Our target was a helix-turn-helix domain-containing protein from Gammaproteobacteria. The site on it was mostly helical, drawing on one stretch near the start of the chain and another at its very end.

The target sequence was: MSNQESYLRLLSESGLTQAQSAELITAVTQRPCSVRTVRSWLADSTKPSARPCPDWAIAALTKGITELSNT

The starting binder, a nanobody numbered sequentially along its chain, was: QVQLVESGGGLVQPGGSLRLSCAASGIISSVYVGGWYRQAPGKQRELVARSPFDTILEYADSVKGRFTISRDNDKSTVYLQMNSLKPEDTAVYYCNIKAVDRGTRRIEESWGQGTQVTVSS

Predicted structure:
Amino acid sequence: MSNQESYLRLLSESGLTQAQSAELITAVTQRPCSVRTVRSWLADSTKPSARPCPDWAIAALTKGITELSNT
Amino acid sequence: QVQLVESGGGLVQPGGSLRLSCAASGIISSVYVGGWYRQAPGKQRELVARSPFDTILEYADSVKGRFTISRDNDKSTVYLQMNSLKPEDTAVYYCNIKAVDRGTRRIEESWGQGTQVTVSS
Repeated sequence: MSNQESYLRLLSESGLTQAQSAELITAVTQRPCSVRTVRSWLADSTKPSARPCPDWAIAALTKGITELSNT
Repeated sequence: QVQLVESGGGLVQPGGSLRLSCAASGIISSVYVGGWYRQAPGKQRELVARSPFDTILEYADSVKGRFTISRDNDKSTVYLQMNSLKPEDTAVYYCNIKAVDRGTRRIEESWGQGTQVTVSS
């Protein structure tokens, strides 16, 4: 499963919007992550704005979802 | 720092309804998880309902079909609609919120003070 597919699955399972996921990644990493950056990771690879979704983004989003969901 | 204002508890007859509210204040984003827990005398606190995110709902088996958790994102408020109340639902109900606090830019957890729900004829 590609990182783009993994990111999309995380959004679908959590119900987070792309903007919400950027805010959560910012909270986890303590570094800015804009919704524009998230959109670039999810863009069609043929578009000039497309960027590879990095491994650290998957890890950060997963960690954020886990932290919010812990009891 | 997130602060919680709970309301809606009280005394009700069996079969009645109550709606609990938990309003979160402070510098909070729309990224939050709300939940309701309860503790009856002599028992451990138990999960009643949780909405980790808008589309995922989790309920204790004993309340399924009778209780509904919901939220109003514009008001940062979590609700628990309790229908068909039974004496065994008598407990102190606690709101729990985990949220991104925009002031600290960290995930913070807050608990309400608790509100008494008593179901008795």

On the target, the site combined hydrophobic residues, including Leu16, Leu24, Ile65 and Leu68, with polar ones such as Ser14, Gln20, Glu23 and Gln30. Nothing was measured in a lab: every structure and every outcome was computed. Each design was made from the best one so far, the incumbent, and compared with it.

The first design, carrying S29N and S30T in CDR1, was predicted to outperform the starting binder. Asn29 kept the serine's hydrogen bond to the target's Glu23, while Thr30 traded a hydrogen bond with Gln20 for one with Glu23 and packed against Gln20. Nearby, the binder's Val31 lost its contacts and Tyr32 moved in, touching the target's Leu16 and hydrogen bonding to Glu23 and the Gln20 backbone. That rearrangement may have been the benefit, though neither change could be credited alone. Both were carried forward.

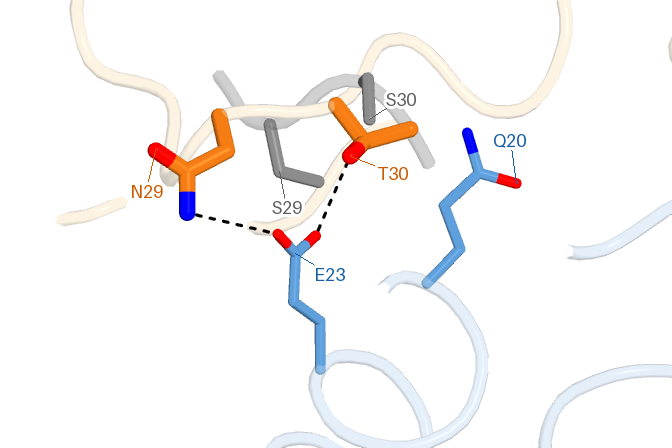
S29N and S30T beside the target's Gln20 and Glu23, with old side chains in gray, new ones in orange and target residues in blue. Each close-up shows one of several predicted models, with close polar atoms joined by dashes; the text counts only contacts that most of the models share.

For T30L in CDR1 with R50H in CDR2, the predicted effect on affinity was detrimental. Leucine could not make threonine's hydrogen bond to the target's Glu23 and only grazed Gln20, while the binder's Asn29 and Tyr32 each lost a hydrogen bond too. His50 rested against the target's Ser69 and Thr71, which arginine had only brushed. The disturbance in CDR1 was a plausible cause, but the two changes were not separated.

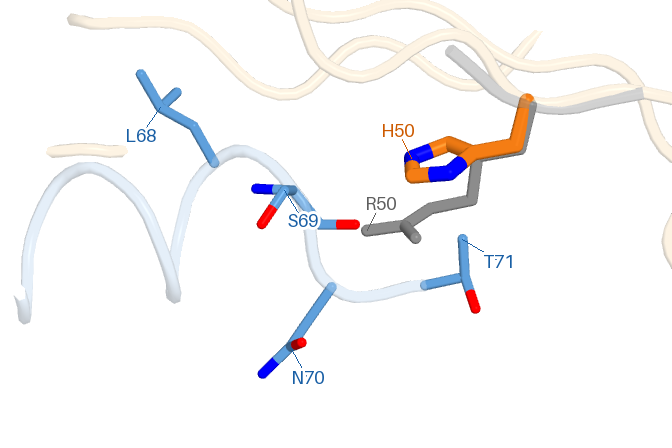
R50H near the target's Leu68, Ser69, Asn70 and Thr71, with the old binder laid onto the new pose.

After Y32F in CDR1, the predicted affinity was lower. Tyrosine had packed against the target's Leu16, Glu23 and Leu68 and hydrogen bonded to Glu23 and the Gln20 backbone. Phenylalanine, lacking only the hydroxyl, held no steady contact. This suggested that the hydroxyl anchored the ring where the hydrophobic and polar surfaces met.

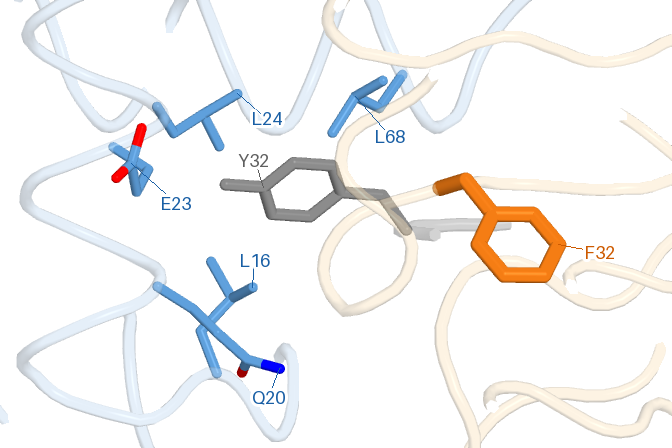
Y32F with the target's Leu16, Gln20, Glu23, Leu24 and Leu68.

What F53G in CDR2 and R105K in CDR3 did, basically, was reduce predicted binding. Phe53 had lain against the target's Ser14, Ile65 and Leu68, and glycine had no side chain to cover them. Lys105 kept the backbone hydrogen bond to the target's Gln30. Losing the ring seemed the likelier cause, though the changes came together and the binder's Tyr32 also lost contacts.

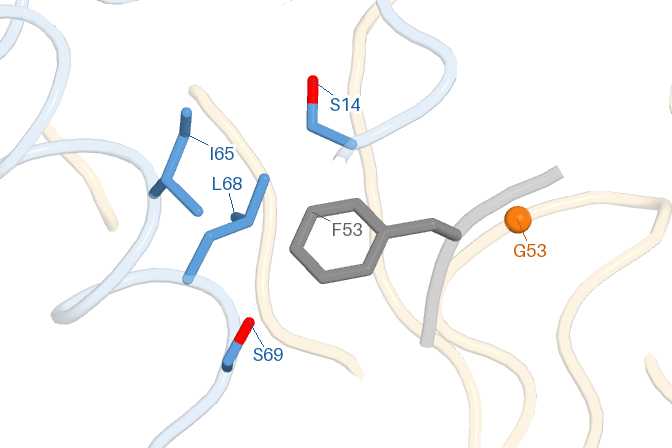
F53G with the target's Ser14, Ile65, Leu68 and Ser69.

A design carrying I28N in CDR1 and F53L in CDR2 was predicted to underperform the incumbent. Residue 28 only skimmed the target's Glu23 either way. Leu53 still reached Ile65 and Leu68, exchanging Ser14 for Leu16, and the binder's Asp54 picked up Ser14. However, Tyr32 again lost its hydrogen bonds. A smaller side chain at 53 may have seated the binder differently, but I28N could also have contributed.

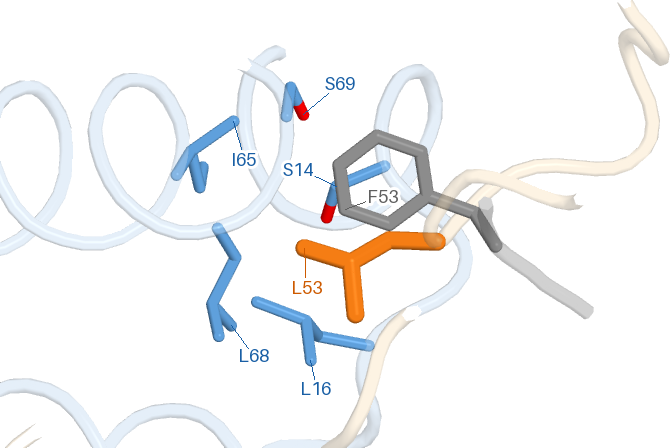
F53L with the target's Ser14, Leu16, Ile65, Leu68 and Ser69.

With R105S in CDR3, the expected effect on affinity was unfavorable. Arginine and serine made the same hydrogen bond to the target's Gln30, through the binder's backbone. The change removed a long, positively charged side chain, but the contacts did not explain the loss.

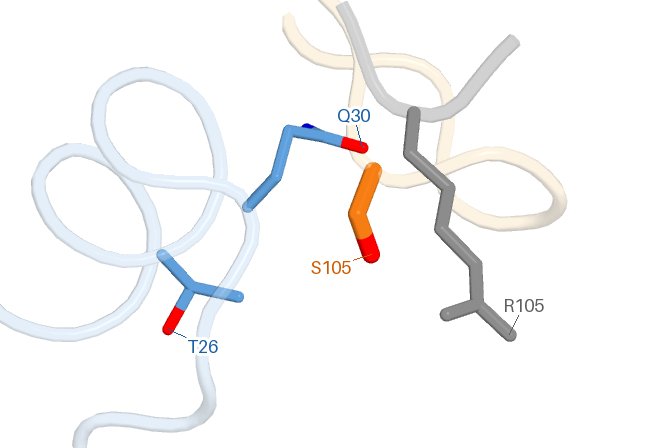
R105S near the target's Thr26 and Gln30.

After I56K in CDR2, the computed affinity was higher. Neither the incumbent's isoleucine nor the new lysine held a steady contact with the target, so any benefit was presumably indirect. Lysine generally suits a water-exposed position better than isoleucine, which was one possible reason. This design became the incumbent, with Asn29, Thr30 and Lys56.

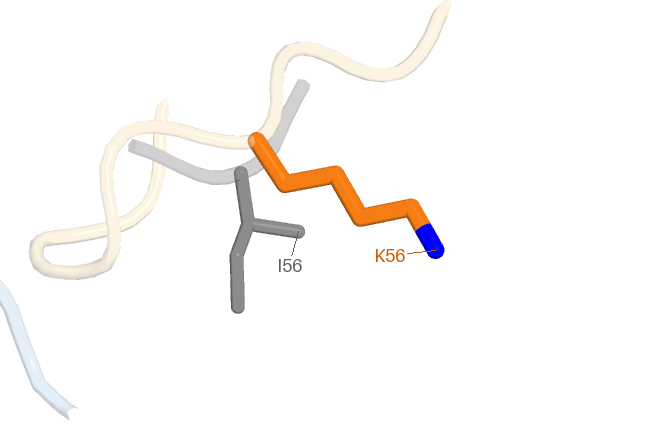
I56K, with no target residue close enough to be drawn.

What Y32H did in CDR1 was weaken predicted binding. Histidine kept none of tyrosine's packing against the target's Leu16, Gln20, Glu23 and Leu68, and neither hydrogen bond, although the binder's Val31 took over the two leucines. Histidine is both aromatic and polar, but it was probably too short to reach where the hydroxyl had been.

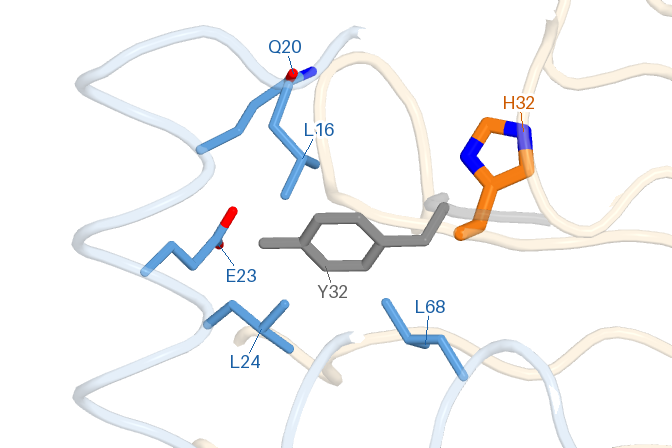
Y32H with the target's Leu16, Gln20, Glu23, Leu24 and Leu68.

The binder carrying D54S in CDR2 was predicted to fall behind the incumbent. Asp54 had packed against the target's Ser14 and shared a backbone-to-backbone hydrogen bond with it, whereas serine made only glancing contact with Glu13 and Ser14. Aspartate often stabilizes turns, so it may have held the loop in shape for that bond.

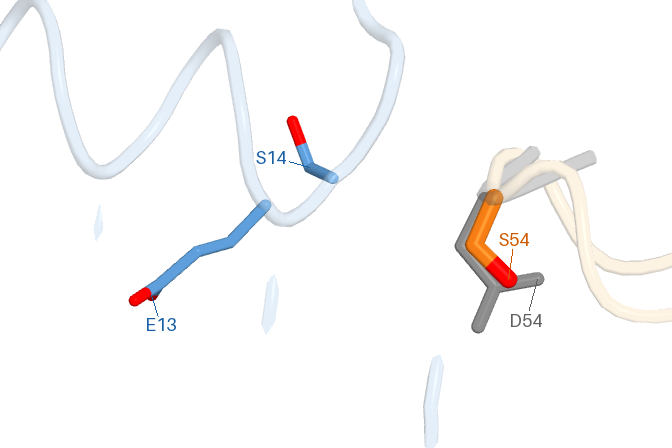
D54S beside the target's Glu13 and Ser14.

For T30R in CDR1 together with K98T in CDR3, the predicted effect on affinity was severely detrimental. Thr30 had engaged the target's Gln20 and Glu23, and Lys98 had packed against Leu68 while hydrogen bonding to the backbone of Glu67, Leu68 and Asn70. The variant could not be placed reliably on the target, so there were no new contacts to read. Threonine was probably too short to replace the lysine, but the blame could not be divided.

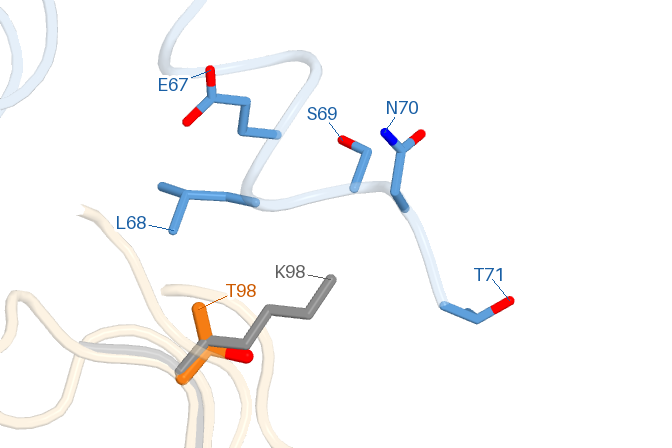
K98T near the target's Glu67 through Thr71, with the variant laid onto the earlier design's pose.

After I28K in CDR1, the modelled affinity dropped. Isoleucine had made only slight contact with the target's Glu23, and lysine formed no salt bridge or other steady contact, despite the opposite charges. Elsewhere, the binder's Tyr37 and Lys98 gained packing against the target's Thr71 and Asn70, respectively. The contacts offered no clear reason for the decline.

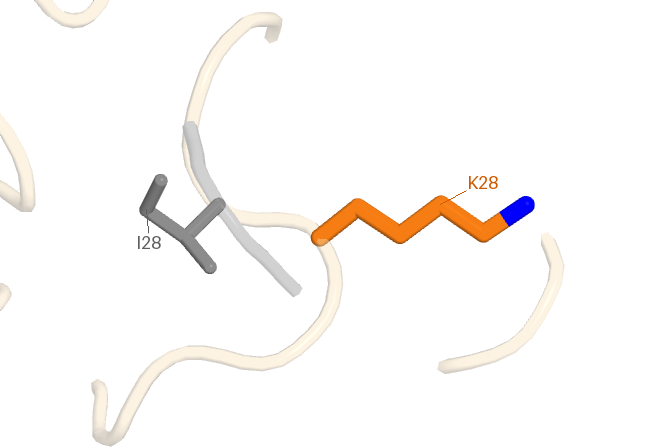
I28K, with the old binder laid onto the new pose and no target residue close enough to be drawn.

What Y32I in CDR1 and K98L in CDR3 did was cut predicted binding sharply. Both swapped a hydrogen-bonding side chain for a purely hydrophobic one, removing the groups that had reached the target's Gln20 and Glu23 on one side and the backbone around Leu68 on the other. No trustworthy pose emerged, and either change might have been enough.

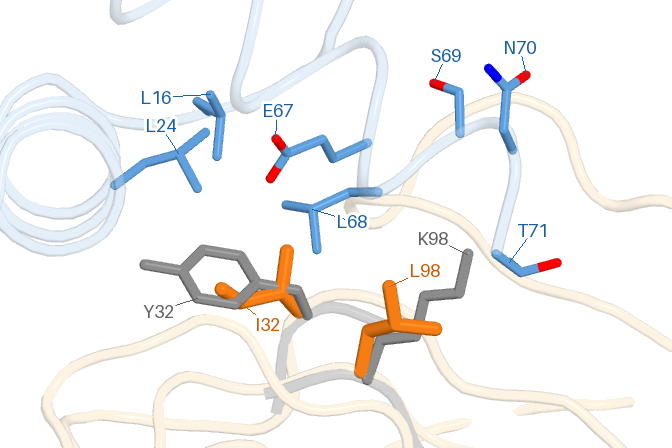
Y32I and K98L with the target's Leu16, Leu24 and Glu67 through Thr71.

A design carrying Y32L alone was predicted to bind far less well than the incumbent. Leucine retained none of tyrosine's contacts, even with the target's Leu16 and Leu68. Taken with phenylalanine and histidine, this suggested that the position needed a ring and a far-reaching polar tip together.

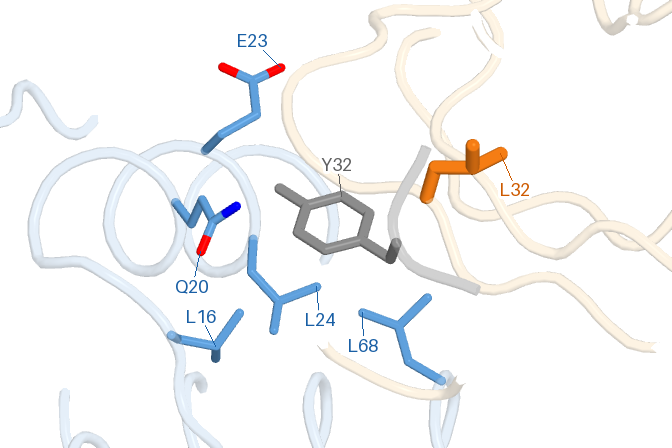
Y32L with the target's Leu16, Gln20, Glu23, Leu24 and Leu68.

The expected effect of K98A on affinity was strongly detrimental. Alanine still touched the target's Leu68, but the hydrogen bonds to the backbone of Glu67, Leu68 and Asn70 were gone. The end of a helix exposes carbonyl oxygens, and lysine's positive tip probably capped them. That reading also fitted the earlier designs with threonine or leucine here.

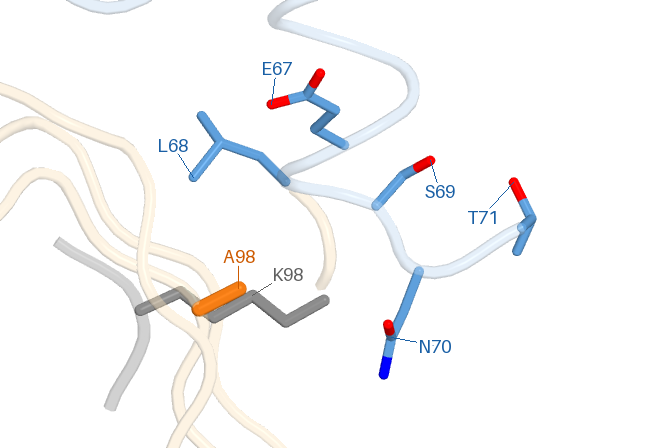
K98A beside the target's Glu67 through Thr71.

After I107Y in CDR3, the predicted affinity was much lower. Isoleucine had nestled against the target's Leu24 and Glu67, and with tyrosine the complex had no dependable pose. The larger ring may not have fitted that space, though there were no new contacts to confirm it.

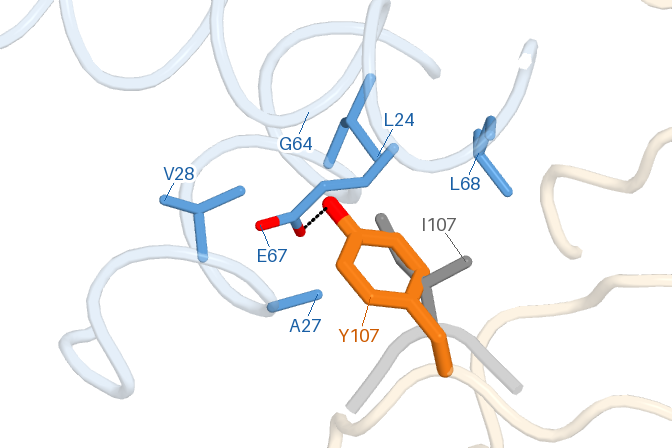
I107Y with the target's Leu24, Ala27, Val28, Gly64, Glu67 and Leu68.

What T30H did in CDR1, basically, was boost predicted binding. Histidine gave up threonine's hydrogen bond to the target's Glu23 and only brushed Gln20, so that bond was evidently dispensable. In CDR3, Lys98 gained packing against the target's Asn70, and Val100 against Leu24. The binder may have settled a little differently, since the local contacts did not explain the gain. This change was kept.

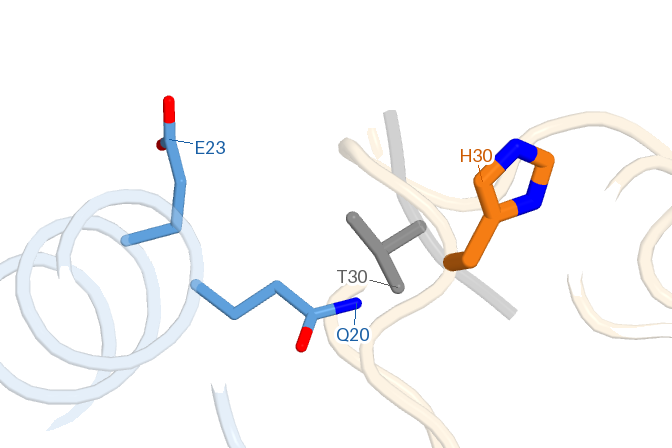
T30H beside the target's Gln20 and Glu23.

That made the best design overall the one with S29N, S30H and I56K relative to the start. It was predicted to bind far better than the starting nanobody, with a confidently modelled interface.

Its sequence was: QVQLVESGGGLVQPGGSLRLSCAASGIINHVYVGGWYRQAPGKQRELVARSPFDTKLEYADSVKGRFTISRDNDKSTVYLQMNSLKPEDTAVYYCNIKAVDRGTRRIEESWGQGTQVTVSS

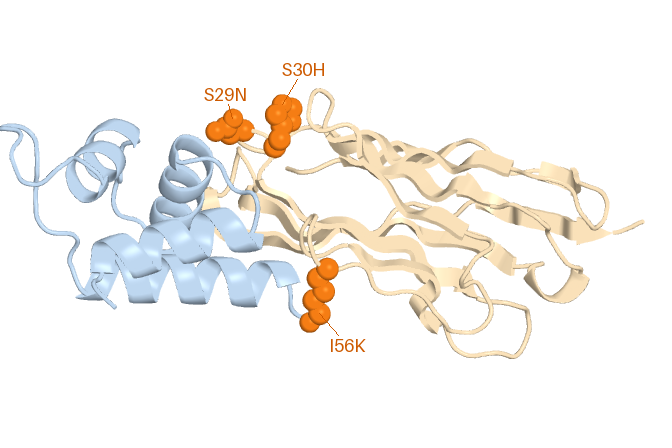
The whole final complex, with the target in pale blue, the binder in pale orange and side chains that differ from the start as orange spheres.

So what did this target want from a binder? The predictions favored hydrophobic cover for its leucine-rich surface. In the final model, the binder's Phe53 lay across the target's Leu16, Ile65 and Leu68, and Ile107 against Leu24 and Leu68, supported by Val31, Val33 and Val100. They also favored a long, positively charged side chain at binder position 98, where lysine reached the target's backbone at the helix end.

Tyrosine was preferred at binder position 32 over every replacement tried, although it showed no steady contact in the final model, so its exact role stayed uncertain. Around the edges, the predictions favored the binder's Asn29 and His30 near the target's Gln20, Asp54 and Lys56 in CDR2, and keeping Ile28 and Arg105, often for reasons the contacts left open. Above all, they argued against shortening Lys98, putting an aliphatic residue in place of Tyr32, or replacing Ile107 with a bulky ring.